Interviewer: What is the target, and where does the binder sit on it?

Designer: It is a bacterial protein containing a glutaredoxin domain. The binder, a nanobody, is modelled against a loop and a neighbouring strand, with helices at the edges of the site. Every structure and outcome here is computed, and none is confirmed by experiment.

Interviewer: The target sequence is: MKITLFATTTCPYCKMVKDYLAAKNLPFTEKLIDQDELAKSEMMRLSDGYLGVPFTLVEKDNGETKKIVGFDQKLFDETISTNEHQ

The starting nanobody is: QVQLQESGGGLVQPGGSLRLSCAASGFLDNDATYSWVRQAPGEGREWVSSISQKSGATFYAKSVKGRFTIARDNVKNTLYLLMDSLKSDDTAVYYCAKNQTRRGILETSWGQGTQVTVSS

The two are predicted to dock like this:
């Protein structure tokens, strides 16, 4: 499972996502779209133009992807638990 | 269920201008972002421009900034893409898209696309 978080430096919900991932011991890549134009371009391509952060891309081992906006612990728990294949 | 219908594509010479329209079947959703995305033959999708419905803030890809303008008409529930100084690289099918979340998952609704061809 590969997790990429698109965030800004002052985003409270982005911190909630990071705290969640750290508590679950889930490695992730953080990309700050307010400081990195390549990260912003990448987010816009992946979101087909959606502008909001946090934007979390979860790539499961079976090739499925989920594009999560905001922070909802139940949604994150659900998404992580359905990574069924090793 | 929102429906999006693009129109206004066609053949235009380099340096020319074109205005695309995207008619929504219902009210523009305040919680949505509306976007133009294009796809050239043999290429992946390329984001062109977005407008936040709530704030009206506009955003542009580097490749089109200064040449293209996204606009909306909240009375007609219609989005526009005004394209100036067109180049052959702008040749693509242009899609209108509605970006929204459902239960925290990003979902995108697409129109049918309109062909823009920039050729001498």
């Amino acid at each position: 499972m590969k997790i990429t978080l698109f965030a800004t430096t002052t985003c409270p919900y982005c911190k909630m996502v990071k705290d969640y991932l750290a508590a679950k011991n889930l490695p992730f890549t953080e990309k700050l779209i307010d400081q990195d134009e390549l990260a912003k371009s990448e987010m816009m391509r992946l979101s087909d133009g959606y502008l909001g952060v946090p934007f979390t891309l979860v790539e499961k081992d079976n090739g499925e992807t989920k594009k999560i906006v905001g922070f909802d612990q139940k949604l994150f728990d659900e998404t992580i638990s359905t990574n069924e294949h090793q | 269920q929102v429906q999006l219908q693009e129109s206004g594509g066609g053949l235009v010479q380099p340096g020319g201008s074109l205005r695309l329209s995207c008619a929504a079947s219902g009210f523009l959703d305040n919680d949505a972002t509306y976007s133009w995305v294009r796809q050239a033959p043999g290429e992946g999708r390329e984001w062109v421009s977005s407008i936040s419905q709530k704030s009206g803030a506009t955003f542009y890809a580097k490749s089109v900034k200064g040449r293209f303008t996204i606009a909306r008409d909240n009375v007609k529930n219609t989005l526009y893409l005004l394209m100036d100084s067109l180049k052959s690289d702008d040749t693509a099918v242009y899609y209108c898209a509605k970006n929204q979340t459902r239960r925290g998952i990003l979902e995108t609704s697409w129109g049918q696309g309109t062909q823009v061809t920039v050729s001498s």

How do they meet?

Designer: Numbering runs sequentially along each chain, without an antibody scheme. The target's loop from Asp48 to Leu51 meets the binder's Thr33, Ser50, Phe59 and Asn99, along with framework residues Arg45, Trp47 and Trp110. The binder's CDR3 also lies along the target strand carrying Lys67 and Val69. Each mutant is made from, and compared with, the working design, meaning the best so far.

Interviewer: What does G104T do, in CDR3?

Designer: It makes a far poorer predicted binder. The binder's Gly104 forms a backbone hydrogen bond with the target's Val69, and with threonine the complex cannot be placed reliably. A side chain that branches so near the backbone may hinder that close approach. The start remains the working design.

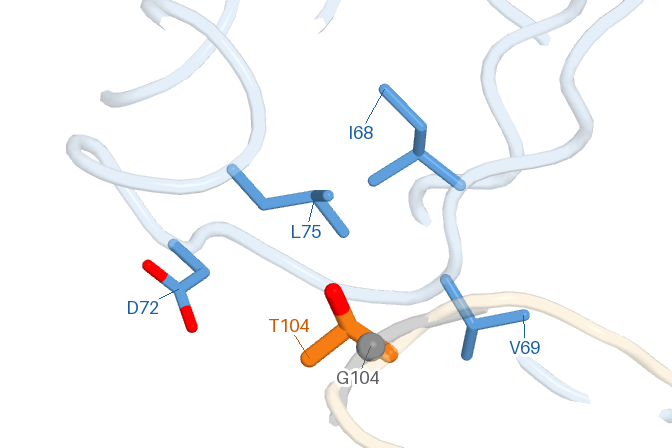
G104T is shown with the old residue in gray, the new side chain in orange, and target residues Ile68, Val69, Asp72 and Leu75 in blue. Only one of the repeated predictions is pictured each time, with dashes for its possible hydrogen bonds; the text goes by what most predictions agree on, which may be fewer bonds.

Interviewer: And T33L, in CDR1?

Designer: This mutant is a poorer predicted binder. Thr33 rests against the target's Tyr50 and Leu51, whereas leucine keeps only Leu51, and the binder's Ser50 loses its own Leu51 contact. The longer side chain seems to fit this loop less well, so threonine stays.

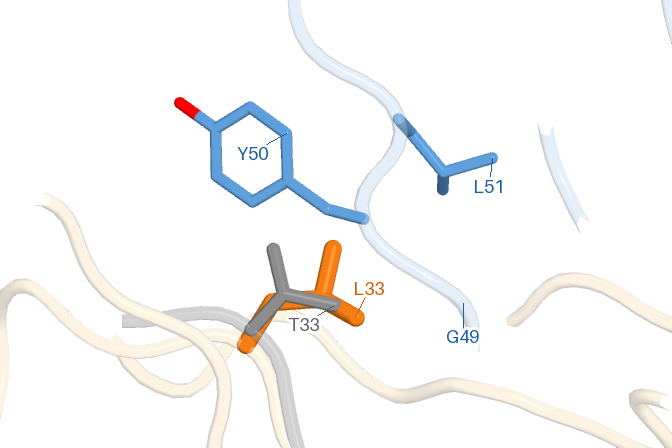
T33L is shown with target residues Gly49, Tyr50 and Leu51.

Interviewer: What about F59N, in CDR2?

Designer: Predicted binding is about the same. Phe59 lies against the target's Leu51, which asparagine only grazes. Elsewhere, the binder's Ser35 gains a hydrogen bond to the target's Asp48 backbone, while Asn99 loses one to the target's Tyr50 backbone. The changes may offset each other, and the edit is not kept.

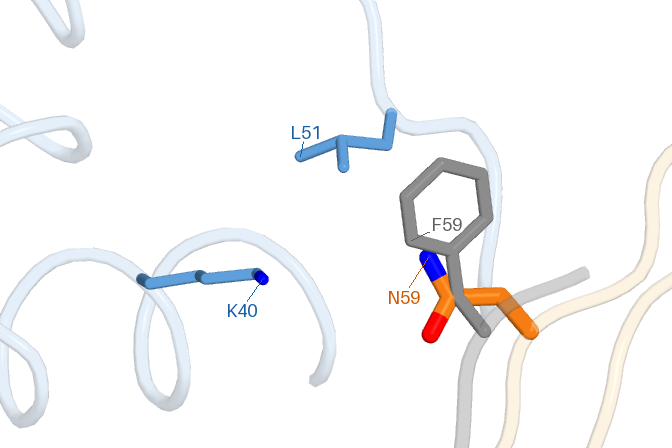
F59N is shown with target residues Lys40 and Leu51.

Interviewer: How does S35M fare, in CDR1?

Designer: It is a much poorer predicted binder. Serine lightly brushes the target's Asp48 and Gly49, and methionine leaves no dependable binding arrangement. A residue can make little contact and still matter, perhaps because its small size leaves room for the target.

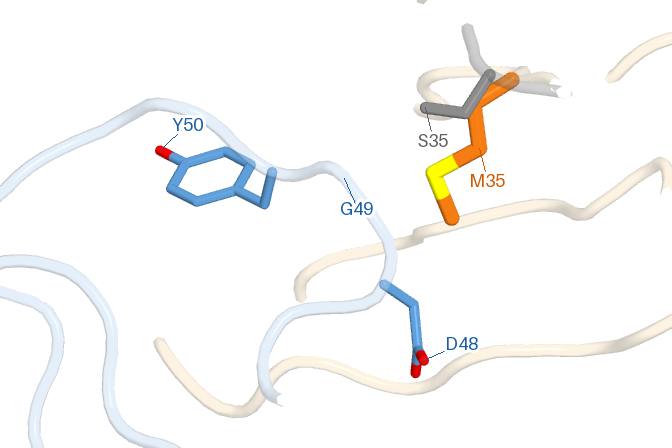
S35M is shown with target residues Asp48, Gly49 and Tyr50.

Interviewer: What happens with L106Q, in CDR3?

Designer: The result is a poorer predicted binder. Leu106 nestles among the target's Ser47, Tyr50, Phe55 and Lys67. Glutamine keeps the backbone bond to Lys67 and adds a hydrogen bond to the Ser47 backbone, but loses the packing against Lys67. The binder's Thr108 gains a hold on the target's Asp48, while its Asn99 loses the bond to Tyr50 and its Thr101 the contact with Val69. A polar amide probably suits these aromatic surroundings less than leucine does.

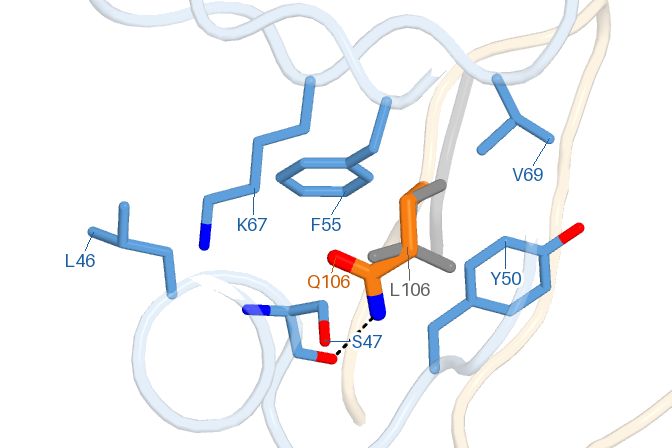
L106Q is shown with target residues including Ser47, Tyr50, Phe55 and Lys67.

Interviewer: And S35R?

Designer: That is a far poorer predicted binder. Serine's light contact with the target's Asp48 and Gly49 gives way to an uncertain placement. Arginine could in principle pair with aspartate, but a salt bridge needs space and suitable geometry, which seem lacking here.

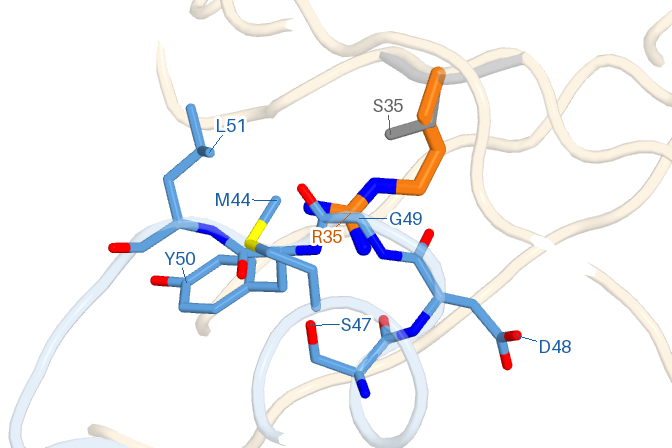
S35R is laid onto the earlier design's pose, with target residues including Ser47, Asp48, Gly49 and Tyr50.

Interviewer: What does N99W do, in CDR3?

Designer: It gives a much poorer predicted binder. Asn99 hydrogen-bonds to the backbone of the target's Asp48 and Tyr50 and leans on Tyr50. With tryptophan, no trustworthy complex emerges, possibly because the rigid double ring is too big to sit against the loop.

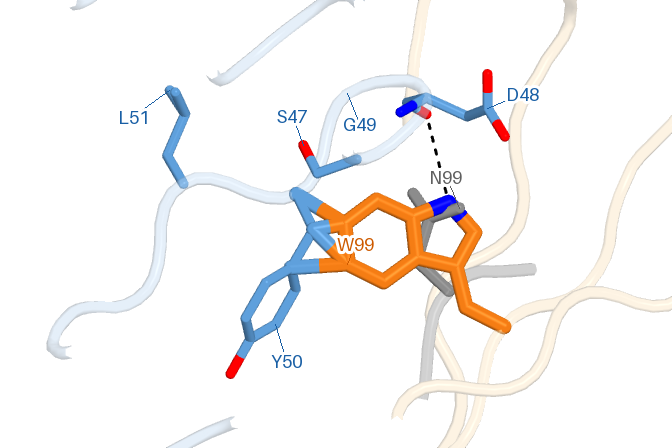
N99W is shown with target residues Ser47 through Leu51.

Interviewer: How about R103F, also in CDR3?

Designer: The mutant is a poorer predicted binder. Arginine and phenylalanine both just skim the target's Leu75, and the binder's Ser35 gains a hydrogen bond to the target's Asp48 backbone. These contacts do not explain the decline.

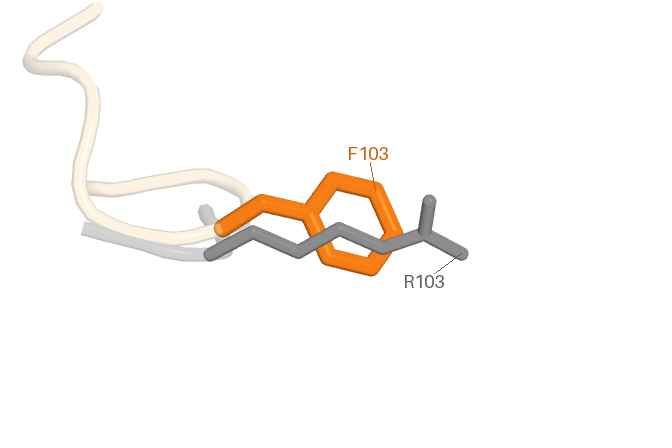
R103F is shown with no target residue close enough to be drawn.

Interviewer: And L106Y?

Designer: Tyrosine makes a far poorer predicted binder. Leucine fits against the target's Tyr50 and Phe55 while pairing its backbone with Lys67, but this mutant has no reliable position. Taken with glutamine, that suggests a space suited to a nonpolar side chain of moderate size.

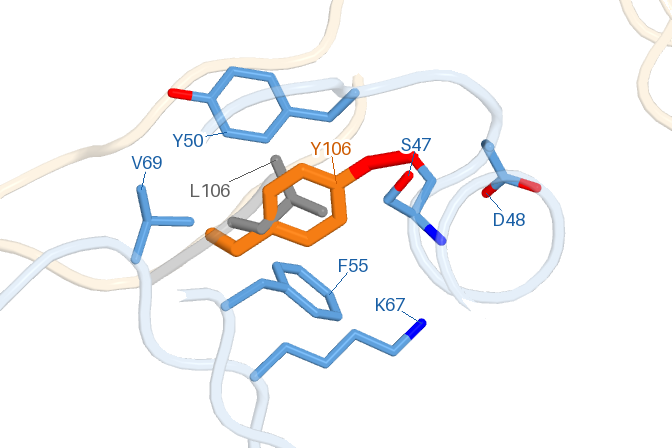
L106Y is shown with target residues including Ser47, Tyr50, Phe55 and Lys67.

Interviewer: What comes of G104P?

Designer: A much poorer predicted binder, with no convincing arrangement on the target. Proline restricts the backbone and has no amide hydrogen to donate. Either feature could upset the pairing that glycine makes with the target's Val69.

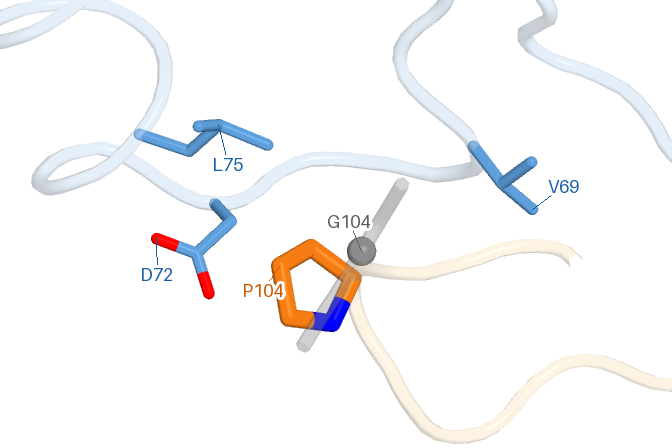
G104P is shown with target residues Val69, Asp72 and Leu75.

Interviewer: What about T108H, late in CDR3?

Designer: It is a poorer predicted binder. Thr108 makes only glancing contact with the target's Ser47 and Asp48, and with histidine the placement becomes uncertain. The ring may be awkward to accommodate, though the contacts establish no cause.

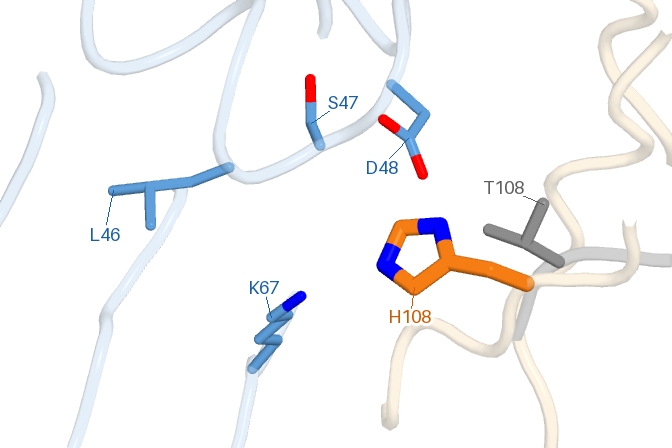
T108H is shown with target residues Leu46, Ser47, Asp48 and Lys67.

Interviewer: And T108Q?

Designer: This one is a comparable predicted binder. Glutamine hydrogen-bonds to the target's Asp48, Lys67 and Leu46 backbone, and the binder's Ser35, Val37 and Trp47 gain contacts with Asp48. However, the binder's Thr33 and Ser50 let go of the target's Leu51, and Ser50 loses its bond to Gly49. Gains at one end of the loop appear to cancel losses at the other, and threonine stays.

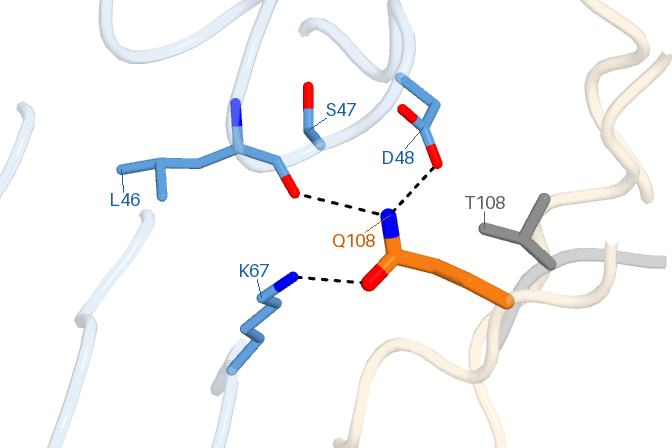
T108Q is shown with target residues Leu46, Ser47, Asp48 and Lys67.

Interviewer: How does S35N do?

Designer: It is a far poorer predicted binder. Where serine sits lightly beside the target's Asp48 and Gly49, even this modest enlargement leaves the complex unresolved. Nonpolar, charged and neutral polar replacements all fare badly, which points to size as the likely limit.

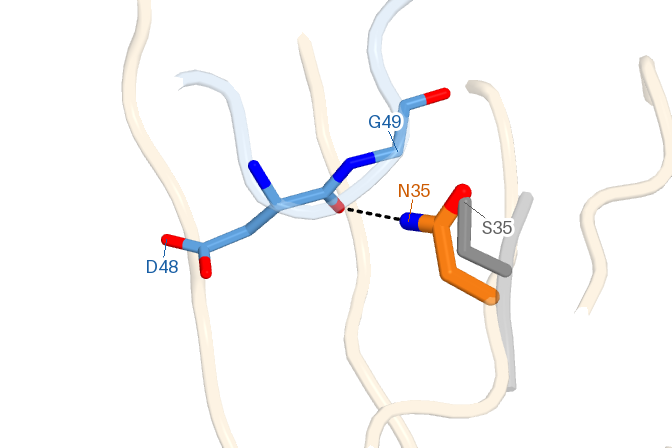
S35N is shown with target residues Asp48 and Gly49.

Interviewer: What does G104M do?

Designer: It yields a poorer predicted binder. Methionine preserves the backbone bond with the target's Val69 and adds contacts with Gly70, Phe71, Asp72 and Leu75. Being unbranched, it may be easier to accommodate than threonine or proline, yet the extra contact apparently fails to make up for losing glycine's flexibility.

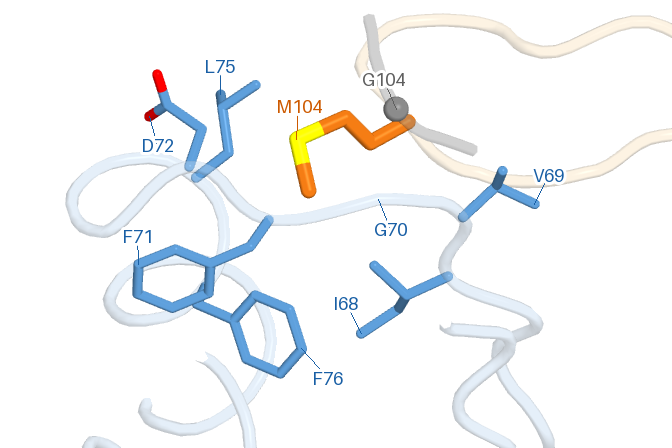
G104M is shown with target residues including Val69, Gly70, Phe71, Asp72 and Leu75.

Interviewer: And G104V?

Designer: Valine gives a much poorer predicted binder, with no dependable model of the pairing to the target's Val69. Like threonine, it branches at its first side-chain carbon, so shape rather than polarity is probably at fault. The working design is still the starting sequence.

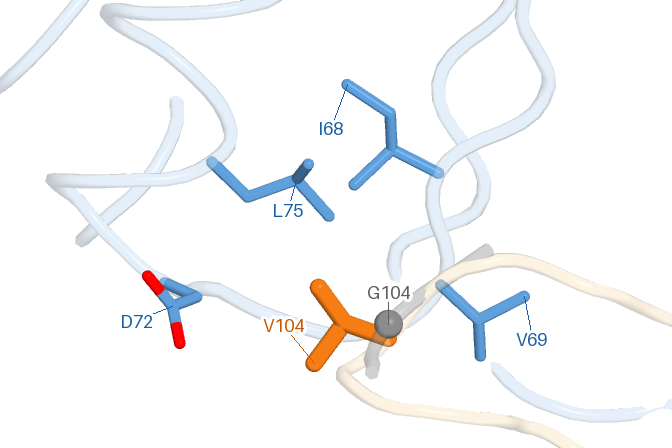
G104V is shown with target residues Ile68, Val69, Asp72 and Leu75.

Interviewer: What happens with T101V, in CDR3?

Designer: The mutant is a far better predicted binder and becomes the working design. Both residues lie against the target's Tyr50 and Val69. Valine swaps a hydroxyl for a methyl while keeping the shape, which plausibly suits that nonpolar patch. Within the binder, Ser35 gains its bond to the target's Asp48 backbone, Thr33 and Ser50 lose contact with the target's Leu51, and Asn99 loses its bond to the target's Tyr50. The contacts alone do not account for so large a gain.

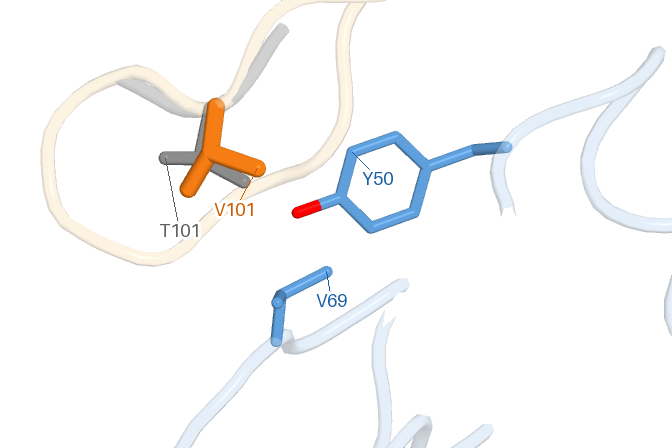
T101V is shown with target residues Tyr50 and Val69.

Interviewer: How about S52I, in CDR2?

Designer: It makes a better predicted binder. Ser52 has no consistent contact with the target, whereas isoleucine reaches the target's Leu51. Covering that hydrophobic side chain is a likely benefit. The working design now carries T101V+S52I.

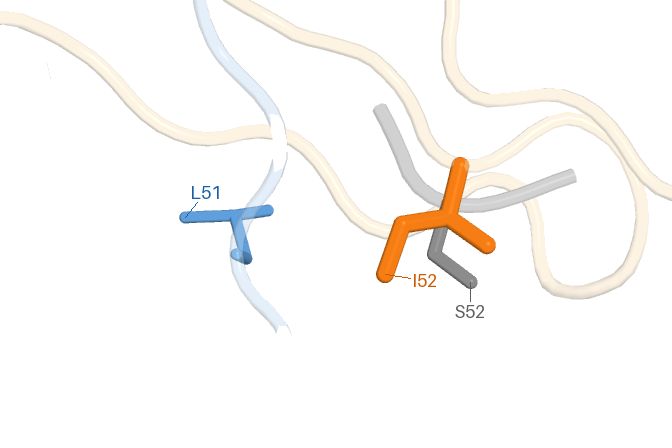
S52I is shown with target residue Leu51.

Interviewer: And I105W, in CDR3?

Designer: That is a poorer predicted binder. Ile105 rests on the target's Leu75. Tryptophan keeps this contact, extends to the target's Ile68 and Glu78, and hydrogen-bonds to Thr79. The added contacts leave the decline unexplained, although fitting the large ring may carry a cost. Isoleucine stays.

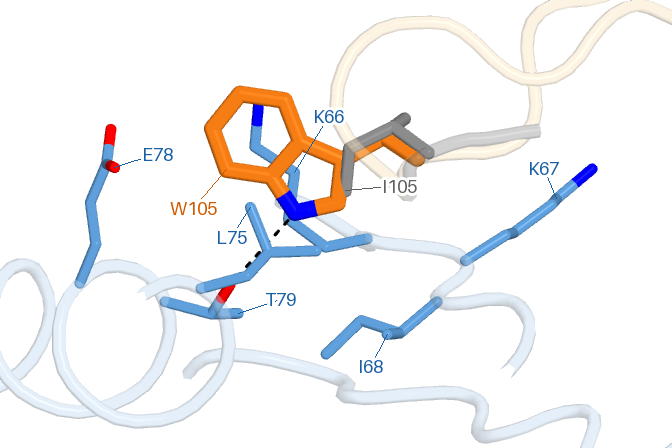
I105W is shown with target residues including Ile68, Leu75, Glu78 and Thr79.

Interviewer: What does N99L do?

Designer: It produces a better predicted binder and is kept. In the working design, Asn99 bonds to the target's Asp48 backbone and touches Tyr50. Leucine gives up the bond and lies along Asp48, Gly49 and Tyr50. The binder's Thr108 now touches and hydrogen-bonds to Asp48, its Val37 loses contact with Asp48, and its Arg45 is no longer near the target's like-charged Lys67. Leucine may fill a space that tryptophan overfills, though those two edits are made on different backgrounds.

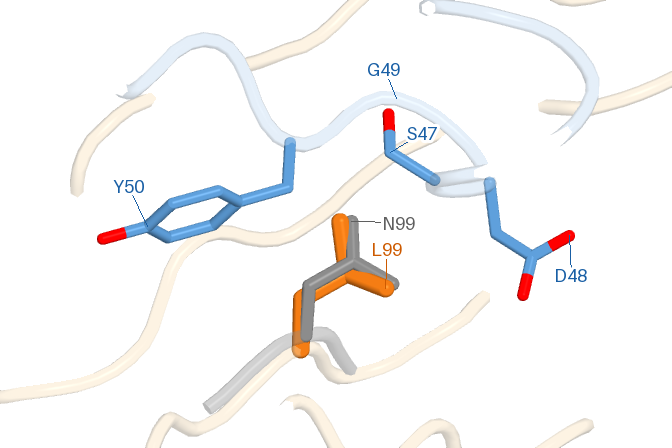
N99L is shown with target residues Ser47, Asp48, Gly49 and Tyr50.

Interviewer: Which design ranks highest overall?

Designer: S52I+N99L+T101V, a far better predicted binder than the start, with a confidently modelled interface. Its sequence is: QVQLQESGGGLVQPGGSLRLSCAASGFLDNDATYSWVRQAPGEGREWVSSIIQKSGATFYAKSVKGRFTIARDNVKNTLYLLMDSLKSDDTAVYYCAKLQVRRGILETSWGQGTQVTVSS

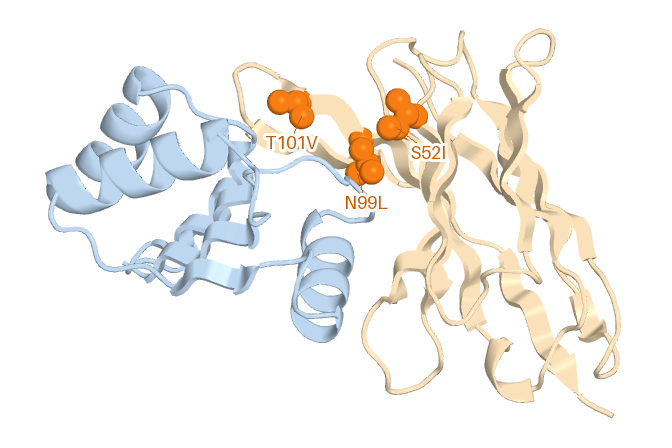
The whole final complex is shown with the target in pale blue, the binder in pale orange, and the side chains of S52I+N99L+T101V as orange spheres.

Interviewer: So what does this target want from a binder?

Designer: The predictions favor moderately sized nonpolar side chains around the target's Tyr50, supplied by the binder's Leu99, Val101 and Leu106. They also favor backbone pairing from the binder's Gly104 and Leu106 to the target's Val69 and Lys67, with Ile105 against the target's Leu75. Isoleucine is preferred to serine at binder position 52, although its contact with the target's Leu51 is not among the final design's clear ones; Phe59 covers that residue.

The target's Asp48 is held by a salt bridge from the binder's Arg45, hydrogen bonds from Ser35 and Thr108, and contact with Trp110. The binder's Trp47 and Ser50 engage the target's Gly49, and its Lys62 pairs with the target's Glu37.

On the binder, the predictions argue against enlarging Ser35, replacing Gly104, making position 106 polar or putting leucine at 33. They also disfavor the aromatic rings tried at 99, 103, 105, 106 and 108. At this site, a side chain that matches the available shape and polarity appears to count for more than one that simply makes more contacts.